Tuning an antibody Fv against a Caulobacter DUF6950 protein

A tyrosine on a short helix is the landmark of this site on the DUF6950 domain-containing protein from Caulobacter, with proline-rich loops and a strand nearby. The structures and binding effects described here all come from computation, and none has been measured.

Target sequence: MIHPLDLRVQVAEATRAAFEGHAFAWGHYDCVRLAAFAALGMGYAPRLLRGGFYRTALGARRAIRRTGFASLEAAIDDLGLPRLGWAYALPSDIVALPSGEDWPALGVVMDQNHVLAFSNVDGLCRIARPAPSDIKILWSAPPCLKQP

Starting Fv: VH: QVQLQQSDAELVKPGASVKISCKASGYTSKVLIIHWVKQKPEQGLEWIGYIDIEYGLTKYNEKFKGKATLTADKSSSTAYMQLNSLTSEDSAVYFCKMVPESYWGQGTTLTVSS VL: DIVMTQSQKFMSTSLGNRVSVTCKASQNINSYLAWFQQKPGQSPKTLIYSATTRHSGVPDRFTGSGSGTDFTLTINNVQSEDLAEYFCQQSASIPLTFGGGTKLEIK

A model of the two together, with the target as the first chain:
Amino acid sequence: MIHPLDLRVQVAEATRAAFEGHAFAWGHYDCVRLAAFAALGMGYAPRLLRGGFYRTALGARRAIRRTGFASLEAAIDDLGLPRLGWAYALPSDIVALPSGEDWPALGVVMDQNHVLAFSNVDGLCRIARPAPSDIKILWSAPPCLKQP
Amino acid sequence: QVQLQQSDAELVKPGASVKISCKASGYTSKVLIIHWVKQKPEQGLEWIGYIDIEYGLTKYNEKFKGKATLTADKSSSTAYMQLNSLTSEDSAVYFCKMVPESYWGQGTTLTVSS
Amino acid sequence: DIVMTQSQKFMSTSLGNRVSVTCKASQNINSYLAWFQQKPGQSPKTLIYSATTRHSGVPDRFTGSGSGTDFTLTINNVQSEDLAEYFCQQSASIPLTFGGGTKLEIK
């Protein structure tokens, strides 16, 4: 039986391996795919992924609307992850970050000081050390019991 | 019915140690974090630290490192705080509080008297 | 450390009035703020979390507002049972810190 914290670390490392260094690409390497990868690793089934195929920002917005969620935040809430303050961050938690757009950017917690997210500077998925003010929402992602 | 039940008041001598318990029941969240908070008479609230029951993971206010030790028994959903090398400055009411559901225990009064 | 300041330590009001308790953070904490009520001789009770969300069972006459650094707890139609001390707390950064409290008296 894997310890729940060991699972969180394992998923965070797998997420880093899958995404770090990749350039942002709608529908392939984007913040939705990043967050969903971590959520899937922790045993959740993100309904956000049911929005279909897209390759553009407009397509991504349409895909989110096709899921029926009013916002990206609501789609993450649908996983049943409690929102906590940044002070509670653990590996594989999901965060909402400033994006300069109507929709937040999403990141995945690597440890209590670092997140994996797509950089606004060069579009690469990188480890960053955000200020607490940069973390708009923290969703705690404990190991999920098997769900249909 | 969510409840945090703390252990009874303690009267102890300086230099001793005490272990205060906080048992959680009735909660539904998969996440259970227990905070410990100190309140001296006519003073504000001071955060000591927290423990995540599932992981045994702790975070401390630097002021209380070495003074407080947080542990947990996952099977009974009980958190413990041990306070060491007690002095009169440790006399206070100590509360536990759960997260994310944000319910408080009834408090445990600690009196350190020579 | 993030300092939480409640500039008014004491407030006095009458039944049915509206009162506002303020809390200021020394840096931007987004909405990582909770409000607690502590009646004399009792443990704290959670009123508001995430700056604006009422905790279960809290009357709708209690409202939280603000984000960033400036936060307000508003009590409409003050009742006699609202005699208490009110604290804010941030959860953006360790150590978690509380405001100094505001004692509300009912005339």
């Amino acid at each position: 039986m894997i310890h729940p914290l060991d699972l969180r670390v394992q998923v965070a490392e797998a997420t880093r391996a899958a995404f770090e260094g990749h350039a942002f690409a709608w529908g392939h390497y984007d913040c939705v795919r990043l967050a969903a990868f971590a959520a899937l690793g922790m045993g959740y089934a993100p309904r956000l992924l049911r929005g279909g195929f897209y390759r553009t920002a407009l397509g991504a917005r349409r895909a989110i609307r096709r899921t029926g969620f009013a916002s990206l935040e609501a789609a993450i809430d649908d996983l049943g992850l409690p929102r906590l303050g940044w002070a509670y961050a653990l590996p594989s938690d999901i965060v909402a970050l400033p994006s300069g757009e109507d929709w937040p950017a999403l990141g995945v917690v690597m440890d209590q000081n670092h997140v994996l997210a797509f950089s606004n500077v060069d579009g690469l998925c990188r480890i960053a050390r955000p200020a607490p003010s940069d973390i708009k929402i923290l969703w705690s992602a404990p190991p999920c019991l098997k769900q249909p | 019915q969510v409840q945090l039940q703390q252990s009874d008041a303690e009267l102890v001598k300086p230099g001793a140690s005490v272990k205060i318990s906080c048992k959680a029941s009735g909660y539904t969240s998969k996440v259970l974090i227990i905070h410990w908070v100190k309140q001296k008479p006519e003073q504000g609230l001071e955060w000591i630290g927290y423990i995540d029951i599932e992981y045994g993971l702790t975070k401390y206010n630097e002021k209380f490192k070495g003074k407080a030790t947080l542990t947990a028994d996952k099977s009974s959903s009980t958190a413990y705080m041990q306070l060491n090398s007690l002095t009169s400055e440790d006399s206070a009411v100590y509360f536990c509080k759960m997260v994310p559901e944000s319910y408080w225990g009834q408090g445990t009064t600690l009196t350190v008297s020579s | 450390d993030i300092v939480m300041t409640q500039s008014q330590k004491f407030m006095s009001t009458s039944l049915g009035n509206r009162v506002s308790v303020t809390c200021k953070a020394s840096q931007n904490i987004n909405s990582y703020l909770a409000w607690f009520q502590q009646k004399p001789g009792q443990s704290p009770k959670t009123l508001i979390y995430s700056a604006t969300t009422r905790h279960s069972g809290v009357p709708d006459r209690f409202t939280g507002s603000g984000s960033g650094t400036d936060f307000t707890l508003t009590i409409n139609n003050v009742q006699s049972e609202d005699l208490a001390e009110y604290f804010c707390q941030q959860s953006a950064s360790i150590p978690l810190t509380f405001g100094g409290g505001t004692k509300l008296e009912i005339k």

Numbering is sequential along each chain, with no antibody scheme applied. The landmark is target Tyr88, initially surrounded by heavy-chain Ile33, His35, Tyr50 and Val99. Each step is compared with the parent sequence, meaning the best design so far.

We begin with light-chain S93A/I94T in CDR-L3. Both original residues graze target Ala87, and Ser93 also brushes target Pro132. Predicted affinity increases, and the pair enters the parent sequence. The new residues still only skim Ala87, but light-chain Leu96 now meets target Tyr88, while heavy-chain Tyr50 loses its hydrogen bond to the Ala87 backbone. The loop may sit more comfortably, though neither swap can be credited alone.

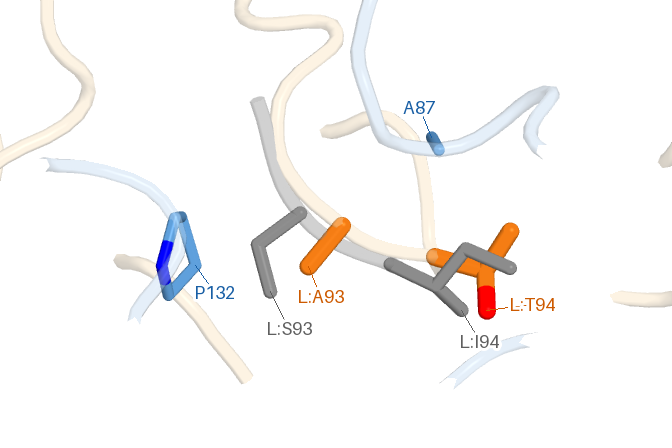
Light-chain S93A/I94T near target Ala87 and Pro132, with old side chains gray, new ones orange and target residues blue. Throughout, dashed lines are the polar contacts of just the one model drawn; a bond that most other predictions lack is treated as absent in the text.

Heavy-chain I33L alters a CDR-H1 residue that rests against target Tyr88. Predicted affinity decreases sharply, so Ile33 stays. The variant has no reliable modelled placement, leaving no contacts to read. Leucine is just as hydrophobic but branches farther from the backbone, which suggests that shape matters beside this ring.

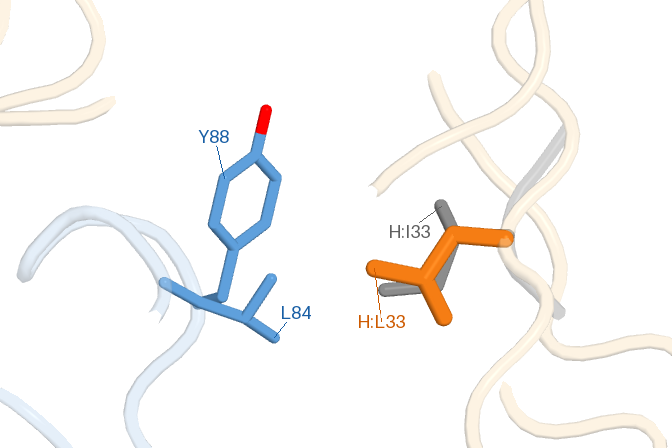
Heavy-chain I33L with target Leu84 and Tyr88.

In CDR-H2, heavy-chain D52Q replaces an aspartate that only brushes target Leu90. The result is an increase in predicted affinity, and Gln52 is kept. It lightly touches target Tyr88 and Leu90, and heavy-chain Tyr50 regains its bond to the Ala87 backbone, although heavy-chain Tyr55 loses contact with target His3. A longer, neutral amide plausibly suits these hydrophobic neighbours better than a carboxylate, which is costly to shield from water.

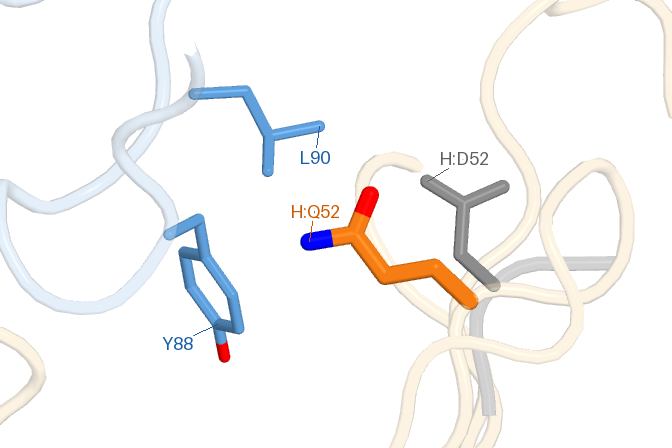
Heavy-chain D52Q with target Tyr88 and Leu90.

Light-chain Y32F removes a hydroxyl in CDR-L1. Tyr32 lies against target Gly85, Trp86 and Ile135 and hydrogen-bonds to the Ile135 backbone. Predicted affinity increases again, putting Phe32 in the parent sequence. The ring keeps all three neighbours without the bond, and light-chain Leu96 adds contact with target Ala87. Perhaps that bond never repaid the cost of stripping water from the hydroxyl.

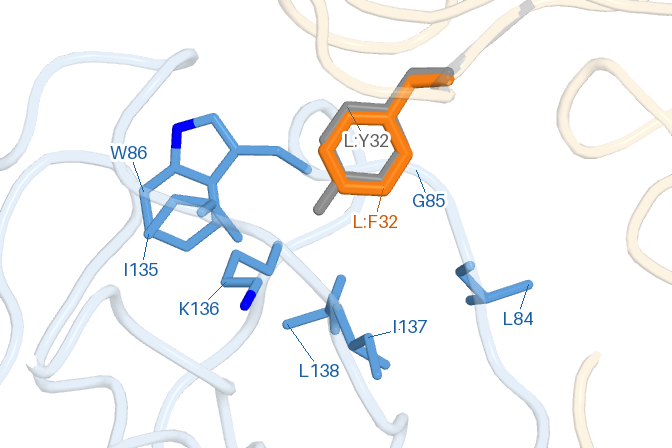
Light-chain Y32F with target Gly85, Trp86, Ile135 and nearby residues.

The next step is light-chain F32M/T94V, changing the ring on that same patch and the threonine that skims target Ala87. With this pair, predicted affinity increases, and both are carried forward. Met32 covers the same three residues, and Val94 remains a marginal contact. Heavy-chain Gln52 now hydrogen-bonds to the target Tyr88 backbone and leans on Leu90, while heavy-chain Pro100 leaves target Leu84. Flexible methionine may let the Fv settle differently, but its share cannot be separated from valine's.

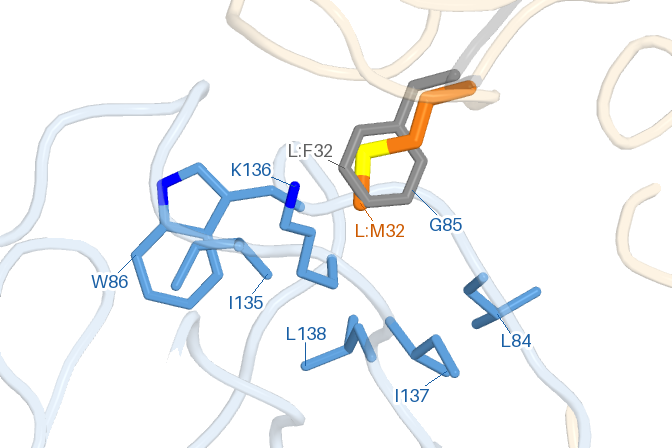
Light-chain F32M with target Gly85, Trp86, Ile135 and their surroundings.

Heavy-chain K30R/light-chain S91F touches both chains. Lys30 rests on target Pro142, and Ser91 makes backbone-to-backbone hydrogen bonds with target Trp86 and Ala87. Predicted affinity decreases, and the pair is dropped. Arg30 keeps Pro142 and adds bonds to target Tyr44 and the Pro143 backbone. Phe91 meets target Gly85 and Tyr88 but loses the Trp86 bond, and heavy-chain Pro100 comes off target Pro82. The bulky ring may disturb the backbone pairing, though arginine could also be responsible.

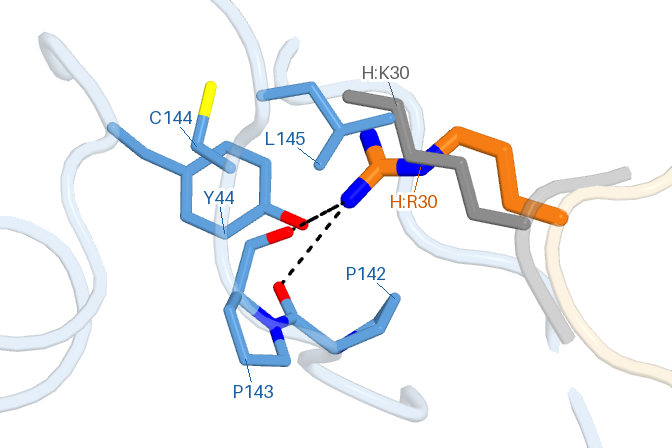
Heavy-chain K30R with target Tyr44, Pro142 and Pro143.

Heavy-chain Y50T shortens a CDR-H2 residue that flanks target Tyr88 and bonds to the Ala87 backbone. Here predicted affinity decreases, so Tyr50 remains. Threonine hardly reaches Tyr88, heavy-chain His35 no longer presses against that ring, and heavy-chain Gln52 and Glu54 lose their Tyr88 bond and Pro4 contact, respectively. Heavy-chain Lys59 takes over the Ala87 bond, and the light chain gains contacts with target Ile137 and Tyr88. These apparently cannot replace an aromatic wall beside the central tyrosine.

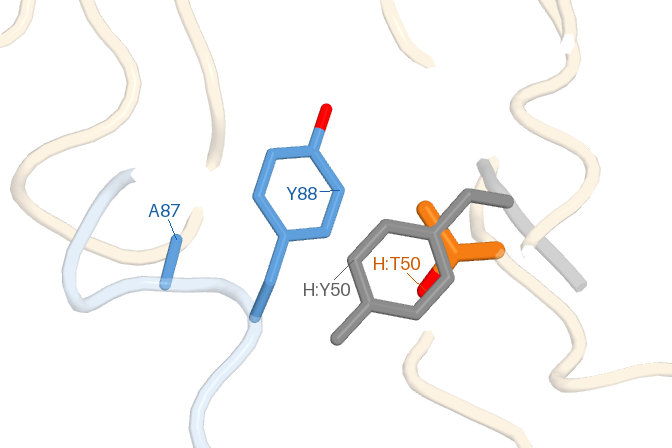
Heavy-chain Y50T with target Ala87 and Tyr88.

Heavy-chain Y55H changes a CDR-H2 ring that spans target Pro4, Leu5, Arg8 and Leu90 and hydrogen-bonds to Arg8. Predicted affinity is essentially unchanged, and the parent sequence stands. His55 retains only Leu5, while heavy-chain Gln52 loses its Tyr88 bond and Leu90 contact. The contacts do not explain why so much can go at so little cost.

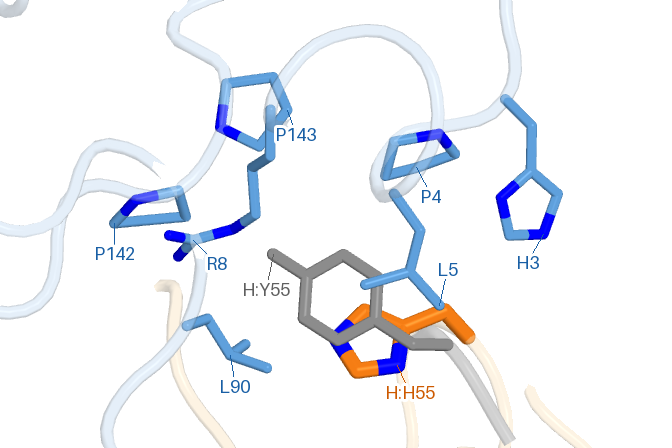
Heavy-chain Y55H with target Pro4, Leu5, Arg8, Leu90 and nearby residues.

Heavy-chain Y50R/light-chain N30R introduces two arginines. Tyr50 engages target Ala87 and Tyr88, while Asn30 in CDR-L1 bonds to the backbones of target Ser133 and Ile135 and touches Lys136. A large decrease in predicted affinity follows, and neither swap is kept. No dependable arrangement of the complex emerges. Losing the ring at 50 fits the threonine result, and a positive charge near Lys136 may add trouble, but the effects are entangled.

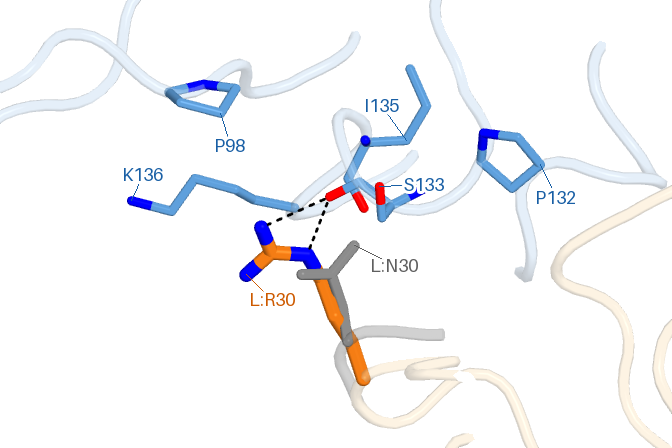
Light-chain N30R with target Ser133, Ile135, Lys136 and nearby residues.

With heavy-chain K59R/light-chain A93S, the outgoing residues are peripheral: Lys59 grazes target Gln112, and Ala93 grazes target Ala87 and Pro132 in the current model. Predicted affinity holds about level, so the parent sequence is retained. Arg59 bonds to the Ala87 backbone, and Ser93 makes the same faint contacts as alanine. Either both swaps matter little or they offset each other.

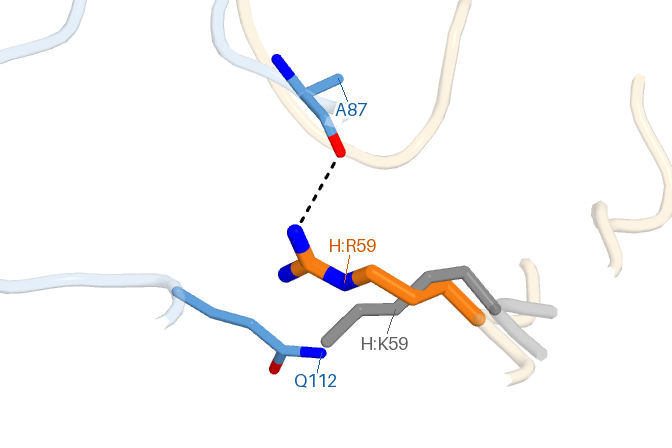
Heavy-chain K59R with target Ala87 and Gln112.

Heavy-chain Y55R/light-chain V94I revisits the tyrosine spanning target Pro4, Leu5, Arg8 and Leu90, and the valine skimming Ala87. This combination decreases predicted affinity and is set aside. Arg55 touches only target His3 and Leu5, while Ile94 sits more firmly on Ala87. Heavy-chain Lys30 loses Pro142, and Gln52 loses its Tyr88 bond and Leu90 contact. Histidine at 55 cost Gln52 the same contacts without penalty, so repulsion from target Arg8 or extra bulk at 94 seems a likelier cause.

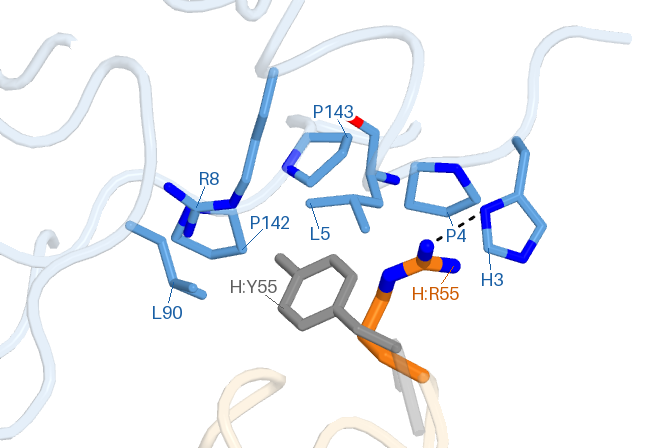
Heavy-chain Y55R with target His3, Leu5, Arg8 and nearby residues.

Light-chain L96F enlarges a CDR-L3 residue nestled against target Ala87 and Tyr88. Predicted affinity decreases, leaving Leu96 in place. Phenylalanine keeps both neighbours, but heavy-chain Tyr50 and Gln52 lose their bonds to the target backbone, Gln52 leaves Leu90, and heavy-chain Lys59 bonds to Ala87 instead. The rigid ring probably nudges the helix away from its fit with CDR-H2.

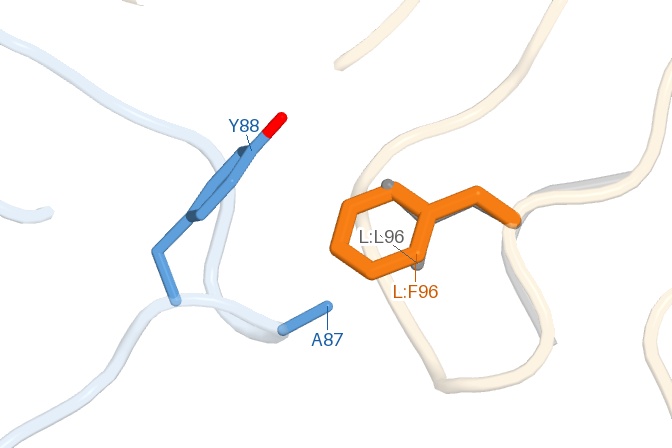
Light-chain L96F with target Ala87 and Tyr88.

Heavy-chain Q52W/light-chain L96Y replaces the glutamine that bonds to the target Tyr88 backbone and touches Leu90, along with the leucine against Ala87 and Tyr88. The decrease in predicted affinity is steep, and both are discarded. The binding geometry is too uncertain to assign contacts. Crowding around Tyr88 is a reasonable guess, consistent with phenylalanine at 96, but neither swap is isolated.

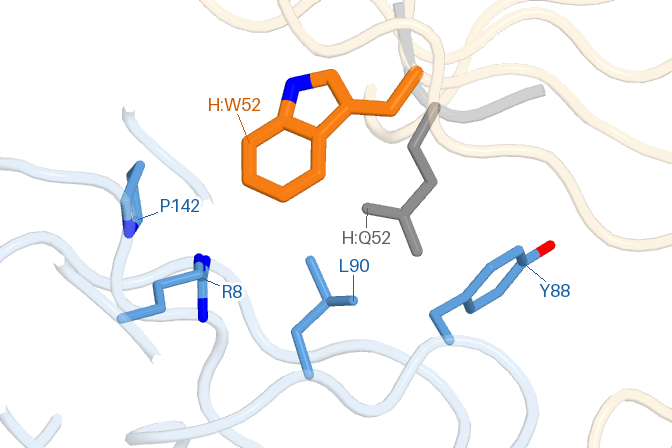
Heavy-chain Q52W, laid onto the parent's pose, with target Arg8, Tyr88, Leu90 and Pro142.

Heavy-chain Y55W puts a larger ring where tyrosine meets target Pro4, Leu5, Arg8 and Leu90. Predicted affinity shows no clear change, and Tyr55 stays. Tryptophan keeps Leu5, Arg8 and Leu90 and reaches target Pro91, but gives up Pro4 and the Arg8 hydrogen bond. Together with histidine, this suggests a position tolerant of different rings.

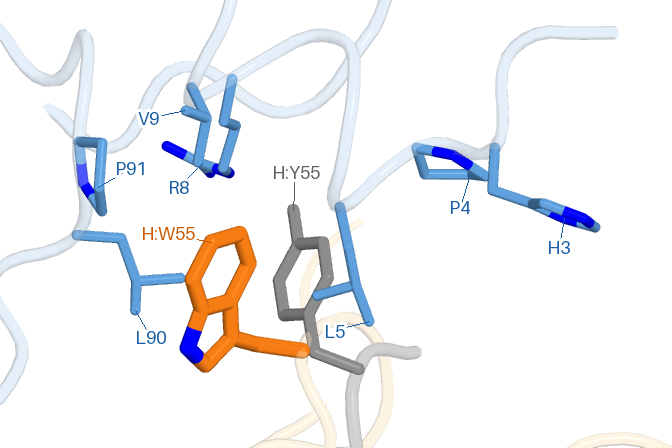
Heavy-chain Y55W with target Leu5, Arg8, Leu90, Pro91 and nearby residues.

The best design overall comes from the F32M/T94V step. Relative to the start, it carries heavy-chain D52Q and light-chain Y32M/S93A/I94V, with a large increase in predicted affinity and a confidently modelled interface.

Final Fv: VH: QVQLQQSDAELVKPGASVKISCKASGYTSKVLIIHWVKQKPEQGLEWIGYIQIEYGLTKYNEKFKGKATLTADKSSSTAYMQLNSLTSEDSAVYFCKMVPESYWGQGTTLTVSS VL: DIVMTQSQKFMSTSLGNRVSVTCKASQNINSMLAWFQQKPGQSPKTLIYSATTRHSGVPDRFTGSGSGTDFTLTINNVQSEDLAEYFCQQSAAVPLTFGGGTKLEIK

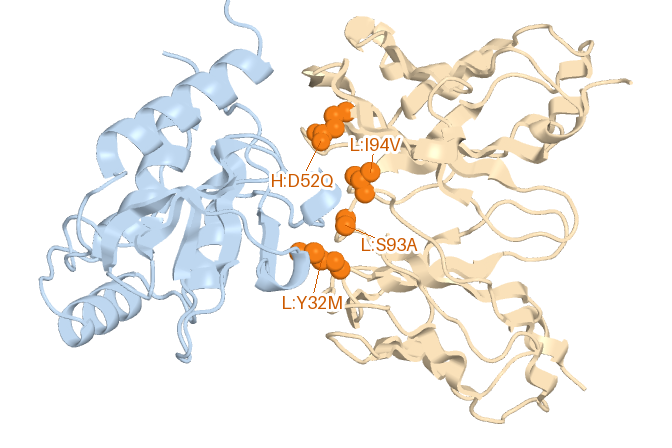
The final complex, with the target pale blue, the binder pale orange and side chains that differ from the start as orange spheres.

The predictions favor a close fit around target Ala87 and Tyr88: isoleucine at heavy-chain 33, tyrosine at 50, neutral glutamine at 52 and leucine at light-chain 96. Heavy-chain His35, which bonds to Tyr88, and Val99 complete this pocket but are untested. On target Gly85, Trp86 and Ile135, they favor a nonpolar side chain at light-chain 32. Light-chain Asn30 and Ser91 supply bonds to the target backbone and seem worth keeping, though each was changed only in a pair. Heavy-chain 55 accepts several rings. Avoid reshaping Ile33, shrinking Tyr50 or crowding Tyr88 with new aromatics, and be wary of positive charge near target Arg8 and Lys136.